The target is a bacterial HepT-like domain-containing protein. Its binding site lies on helices near the two ends of the chain, where charged side chains mingle with hydrophobic ones.

Target sequence: MNVERLREEIEFGLSNLDRIYSHILTFKDADVDRQILQSALSYECIGYFNAIEHLIIRFLKNMGKPVPTGPASHRDALHLFKNVLKEQGIDSAEDVMRFIEEMMAFRHVATKIYGFLLDWNKLKAIVEEVGTMHPLTKELFTRLLVTLS

The binder is a nanobody, which starts as: QVQLQESGGGLVQAGGSLRLSCAASEHTSSIFAVGWFRQAPGKEREFVAAIYLALGDTYYADSVKGRFTISRDNAKRTQYLQMSSLKPEDTAVYYCAALGPSGVRFREENVAYWGQGTQVTVSS

Numbering is sequential along each chain and follows no antibody scheme. All structures and outcomes here are computed rather than measured, so real binding may differ. Each trial makes one swap in the best design so far, called the reference.

Problem: The binder's Asp57, in CDR2, forms a salt bridge with target Arg143 and a backbone hydrogen bond to Glu139. Would you estimate that serine in place of Asp57 strengthens, weakens or preserves binding?

Solution: Weakens it greatly, by this estimate. The binder can no longer be placed reliably. The salt bridge probably outweighs any repulsion between Asp57 and Glu139.

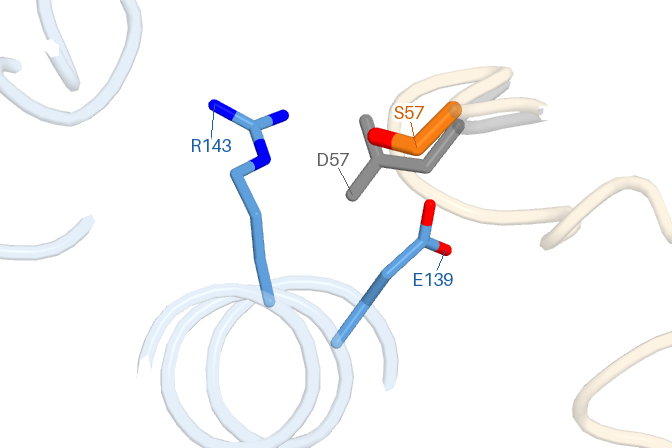
Serine (orange) in place of Asp57 (gray), overlaid on the reference, with target Glu139 and Arg143 (blue). Throughout, dashed lines are the polar contacts of just the one model drawn; the text follows the consensus of the predictions, so the two can differ.

Problem: The binder's Phe32, in CDR1, rests against target Lys138 and Glu139. Is the effect of glutamate in place of Phe32 on predicted affinity positive, negative or null?

Solution: Strongly negative, with no dependable binding geometry. Glutamate could pair with Lys138, but losing the ring and adding an acid beside Glu139 likely cost more.

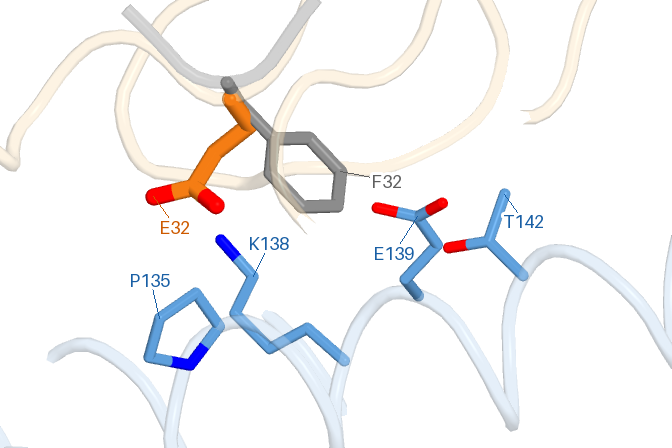
Glutamate in place of Phe32, with target Lys138 and Glu139.

Problem: The binder's Tyr52, in CDR2, lies against target Glu139 and Thr142. True or false: lysine in place of Tyr52 would boost affinity.

Solution: False; predicted affinity falls sharply, and the binder's position becomes uncertain. A flexible positive chain seems a poor substitute for the ring, even beside an acid.

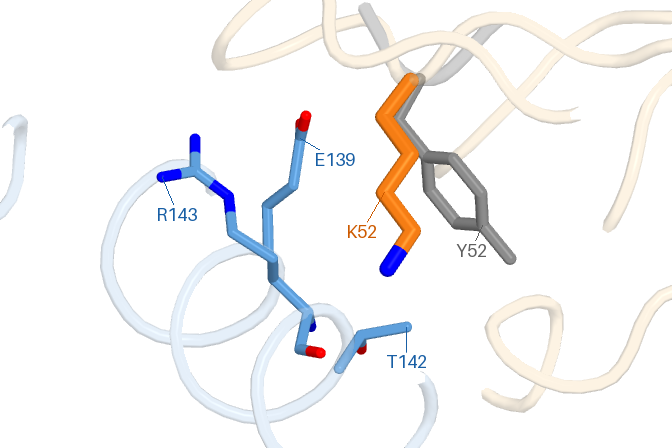
Lysine in place of Tyr52, overlaid on the reference, with target Glu139, Thr142 and Arg143.

Problem: Consider the same binder ring against target Glu139 and Thr142. What is the expected outcome of phenylalanine in place of Tyr52?

Solution: Binding is likely much impaired relative to the reference, and no convincing complex emerges. Only the hydroxyl is removed, which suggests that it matters, though the contacts do not show why.

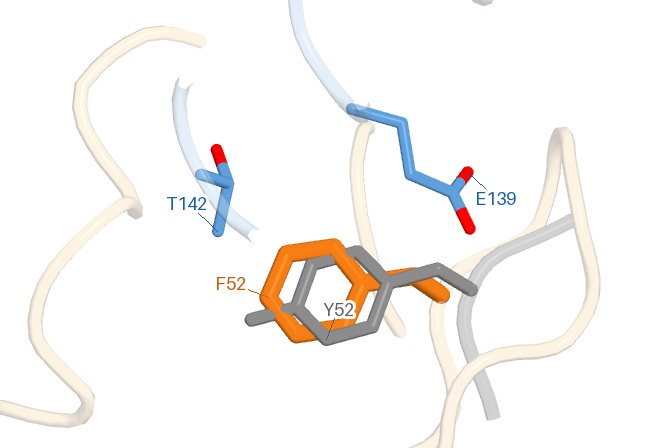
Phenylalanine in place of Tyr52, with target Glu139 and Thr142.

Problem: The binder's Val104, in CDR3, nestles among target Glu11, Leu14 and Thr142. Does glutamate in place of Val104 strengthen binding?

Solution: No, modelled binding gets far weaker, and the docking is unsettled. The swap probably forces a charge against nonpolar Leu14 and close to the like-charged Glu11.

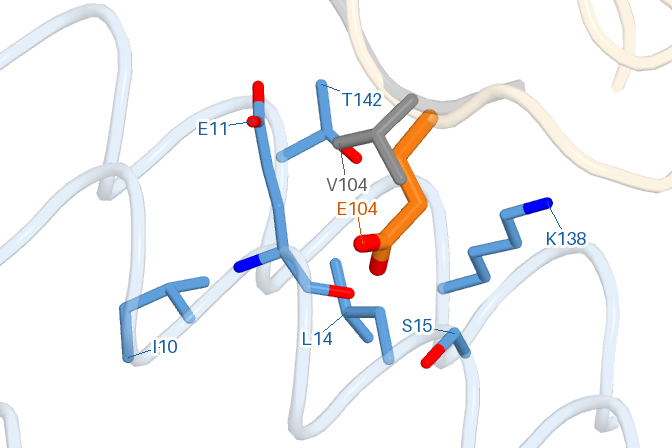
Glutamate in place of Val104, overlaid on the reference, with target Glu11, Leu14 and Thr142.

Problem: The binder's Phe32 meets target Lys138 and Glu139 with a plain aromatic ring. Is tyrosine in place of Phe32 an upgrade?

Solution: No, a large predicted downgrade, with no trustworthy contacts to inspect. The extra hydroxyl may be hard to accommodate at this interface.

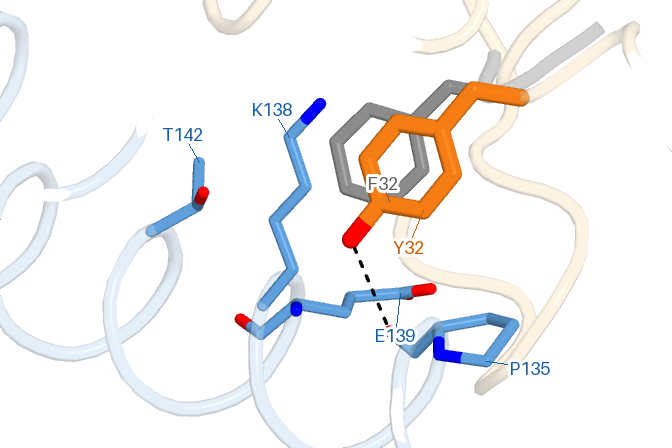
Tyrosine in place of Phe32, with target Lys138, Glu139 and Thr142.

Problem: Return to the binder's Tyr52, which covers target Glu139 and Thr142. By your best estimate, does arginine in place of Tyr52 strengthen, weaken or preserve binding?

Solution: Weakens it severely, by this estimate, leaving the arrangement in doubt. Arginine offers a flat end and a charge complementary to Glu139, but apparently cannot reproduce tyrosine's fit.

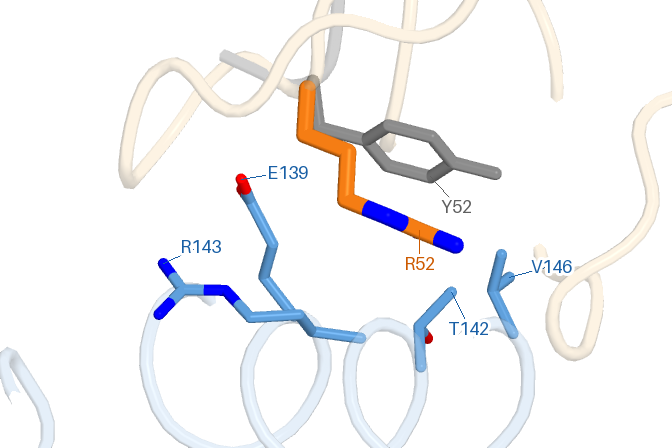
Arginine in place of Tyr52, overlaid on the reference, with target Glu139, Thr142 and Arg143.

Problem: The binder's Ala54, in CDR2, touches target Pro135, Leu136 and Glu139, with a backbone hydrogen bond to the last. Is the effect of aspartate in place of Ala54 positive, negative or null?

Solution: Very negative for predicted affinity, and the binder finds no clear seat. An acid probably suits neither the two nonpolar neighbours nor Glu139.

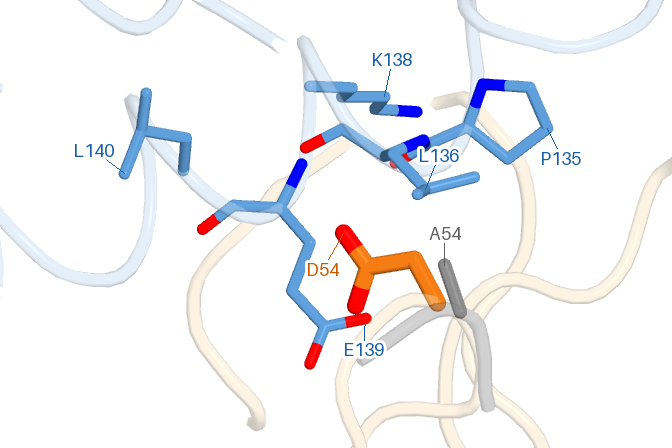
Aspartate in place of Ala54, overlaid on the reference, with target Pro135, Leu136 and Glu139.

Problem: The binder's Tyr59, in CDR2, leans on target Val146. True or false: serine in place of Tyr59 would raise affinity.

Solution: False; expected affinity drops steeply, and the complex is poorly defined. Serine is likely too short to maintain the hydrophobic contact with Val146.

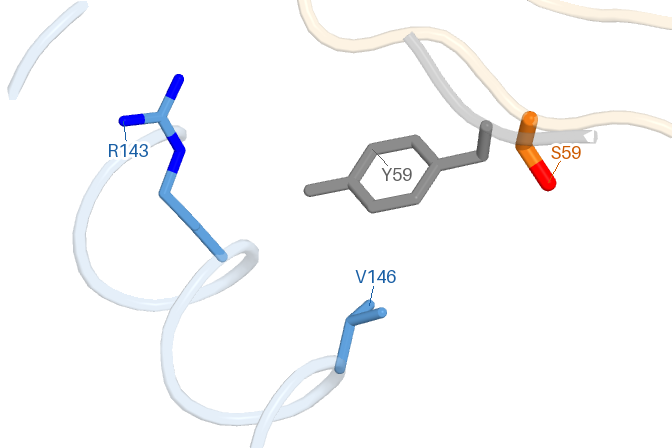
Serine in place of Tyr59, with target Arg143 and Val146.

Problem: The binder's Asn110, in CDR3, makes no consistent contact with the target. What outcome do you expect from aspartate in place of Asn110?

Solution: Binding is likely improved, and this design becomes the reference. Asp110 has no lasting target partner either, so its contacts do not explain the gain. The new charge may influence how the loop sits.

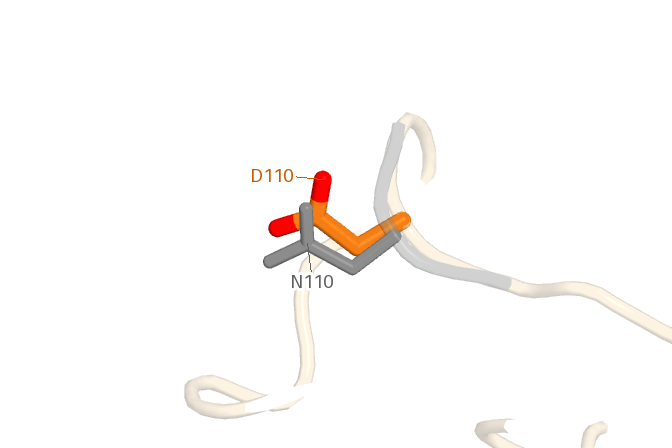
Aspartate in place of Asn110, with no target residue near enough to draw.

Problem: The binder's Ala54 still tucks against target Pro135, Leu136 and Glu139. Does leucine in place of Ala54 strengthen binding?

Solution: No, computed binding is much weaker, with no reliable placement. Leucine matches the nonpolar neighbours chemically, so size is the likely obstacle: its bulk may push the loop away from Glu139.

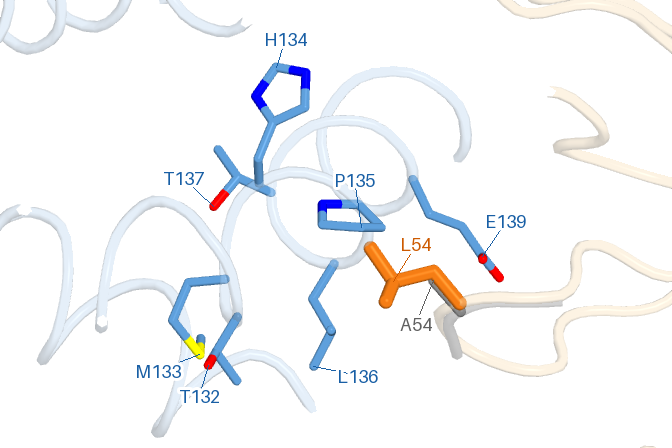
Leucine in place of Ala54, overlaid on the reference, with target Pro135, Leu136 and Glu139.

Problem: The binder's Asp57 pairs with target Arg143 while sitting against Glu139. Is tyrosine in place of Asp57 an upgrade?

Solution: No, a major downgrade in the prediction, which cannot settle on an interface. Like serine, tyrosine gives up the negative charge, again suggesting that the salt bridge matters.

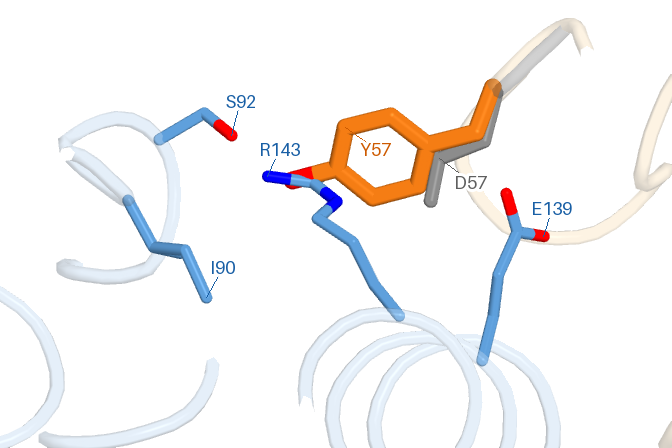
Tyrosine in place of Asp57, overlaid on the reference, with target Glu139 and Arg143.

Problem: The binder's Gly56, in CDR2, hydrogen bonds through its backbone to target Glu139. Do you estimate that glutamine in place of Gly56 strengthens, weakens or preserves binding?

Solution: Weakens it substantially, by this estimate, and the binding mode is unclear. Glycine permits backbone angles that other residues resist, and the turn around Glu139 may need them.

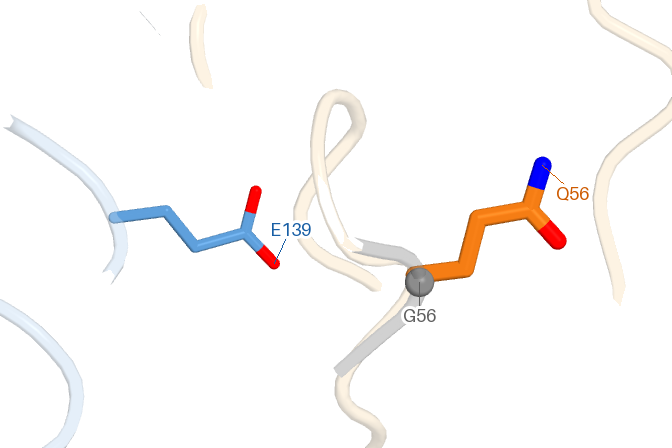
Glutamine in place of Gly56, with target Glu139.

Problem: In the reference, the binder's Arg105, in CDR3, forms a salt bridge with target Glu11 and presses against Leu145 and the like-charged Arg7. Is the effect of leucine in place of Arg105 positive, negative or null?

Solution: Strongly positive for predicted affinity, so the swap joins Asp110 in the reference. Leu105 keeps the contacts with Arg7 and Leu145 but lacks the salt bridge. Relieving repulsion from Arg7 and giving Leu145 a hydrophobic partner probably more than repay that loss.

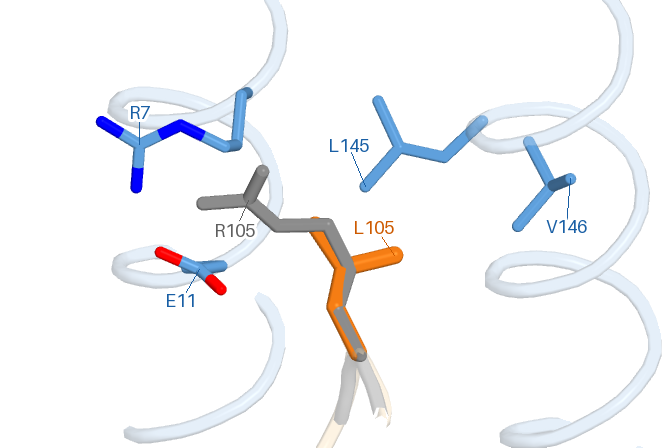
Leucine in place of Arg105, with target Arg7, Glu11 and Leu145.

Problem: Beside target Pro135 and Leu136, the binder's Ala54 makes its backbone hydrogen bond to Glu139. True or false: proline in place of Ala54 would boost affinity.

Solution: False; modelled affinity goes far down, and no secure fit is found. Proline lacks a backbone amide hydrogen, so it likely breaks that bond, and its ring may distort the turn.

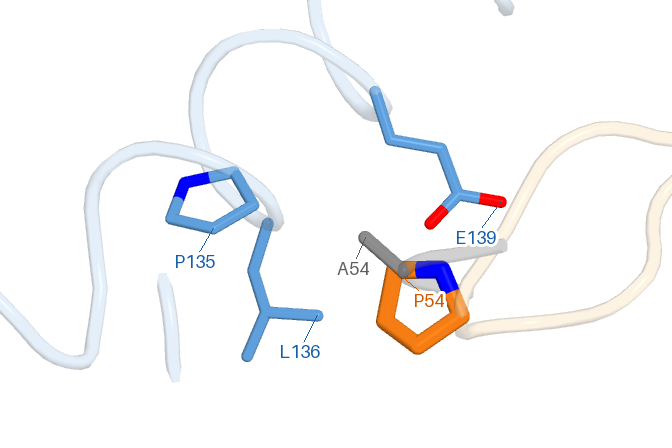
Proline in place of Ala54, with target Pro135, Leu136 and Glu139.

Problem: The binder's Phe32 still rests on target Lys138 and Glu139. With Asp110 and Leu105 now in the binder, what do you expect from tyrosine in place of Phe32?

Solution: Binding is likely impaired relative to the reference, though by less than before. Tyr32 keeps both contacts and adds hydrogen bonds to Thr142 and the backbone of Lys138 and Glu139. These contacts do not explain the loss; perhaps they fail to repay the cost of stripping water from the hydroxyl.

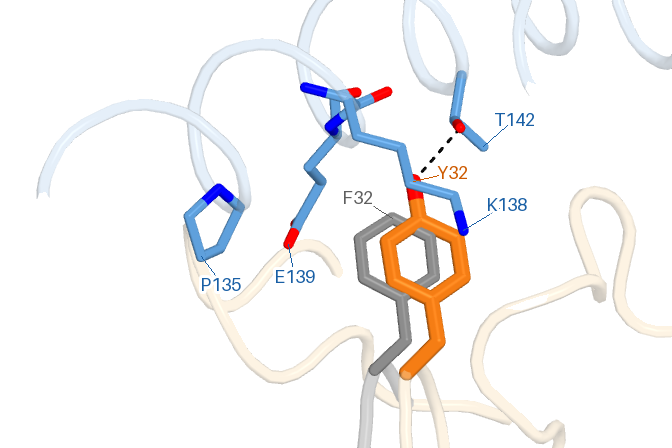
Tyrosine in place of Phe32, with target Pro135, Lys138, Glu139 and Thr142.

Problem: The binder's Tyr52 remains against target Glu139 and Thr142. Does histidine in place of Tyr52 strengthen binding?

Solution: No, predicted binding is far weaker, and the binder's orientation is doubtful. Since lysine, arginine and phenylalanine also fare badly, the position seems to need tyrosine's particular combination of ring and hydroxyl.

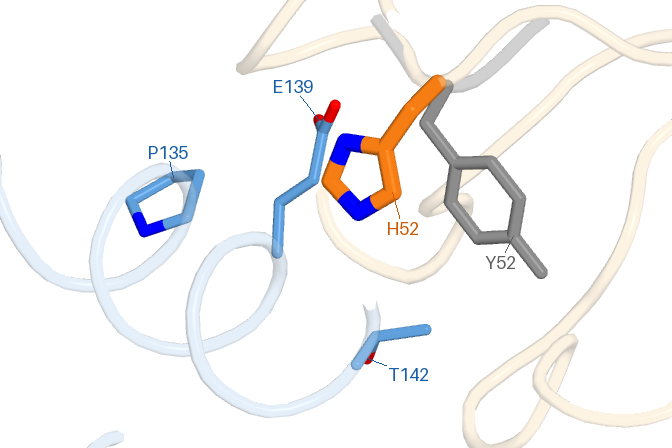
Histidine in place of Tyr52, overlaid on the reference, with target Pro135, Glu139 and Thr142.

The best design overall carries aspartate in place of Asn110 and leucine in place of Arg105. It is predicted to bind far better than the start, with a confidently modelled interface.

Final sequence: QVQLQESGGGLVQAGGSLRLSCAASEHTSSIFAVGWFRQAPGKEREFVAAIYLALGDTYYADSVKGRFTISRDNAKRTQYLQMSSLKPEDTAVYYCAALGPSGVLFREEDVAYWGQGTQVTVSS

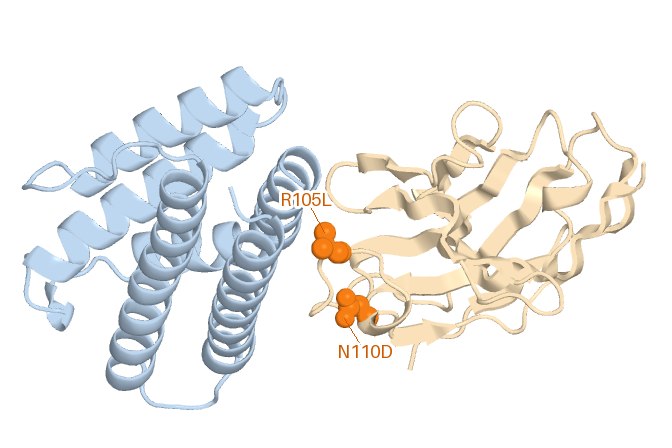
The whole final complex, with the target pale blue, the binder pale orange and the side chains that differ from the start as orange spheres.

The predictions favor a binder whose CDR2 backbone, from Ala54 through Asp57, hydrogen bonds to target Glu139. That loop does best with small alanine at 54, glycine at 56 and aspartate at 57 to pair with target Arg143, while its Leu55 touches target Leu136 and Leu140. Around it, the preferred side chains are specific aromatics: phenylalanine at 32 and tyrosines at 52 and 59.

In CDR3, the backbones of Pro101 and Gly103 hold target Lys138, and the predictions favor hydrophobic side chains nearby: Val104 against target Leu14, and Leu105 against target Arg7 and Leu145. In the final design, the binder's Arg107 supplies a salt bridge to target Glu11. Aspartate is favored over asparagine at 110, for unclear reasons, although it ends up near that same acid.

The predictions argue against acids at binder positions 32, 54 and 104, arginine at 105, bulk or proline at 54, a glutamine side chain at 56, and even modest changes to the rings at 32 and 52.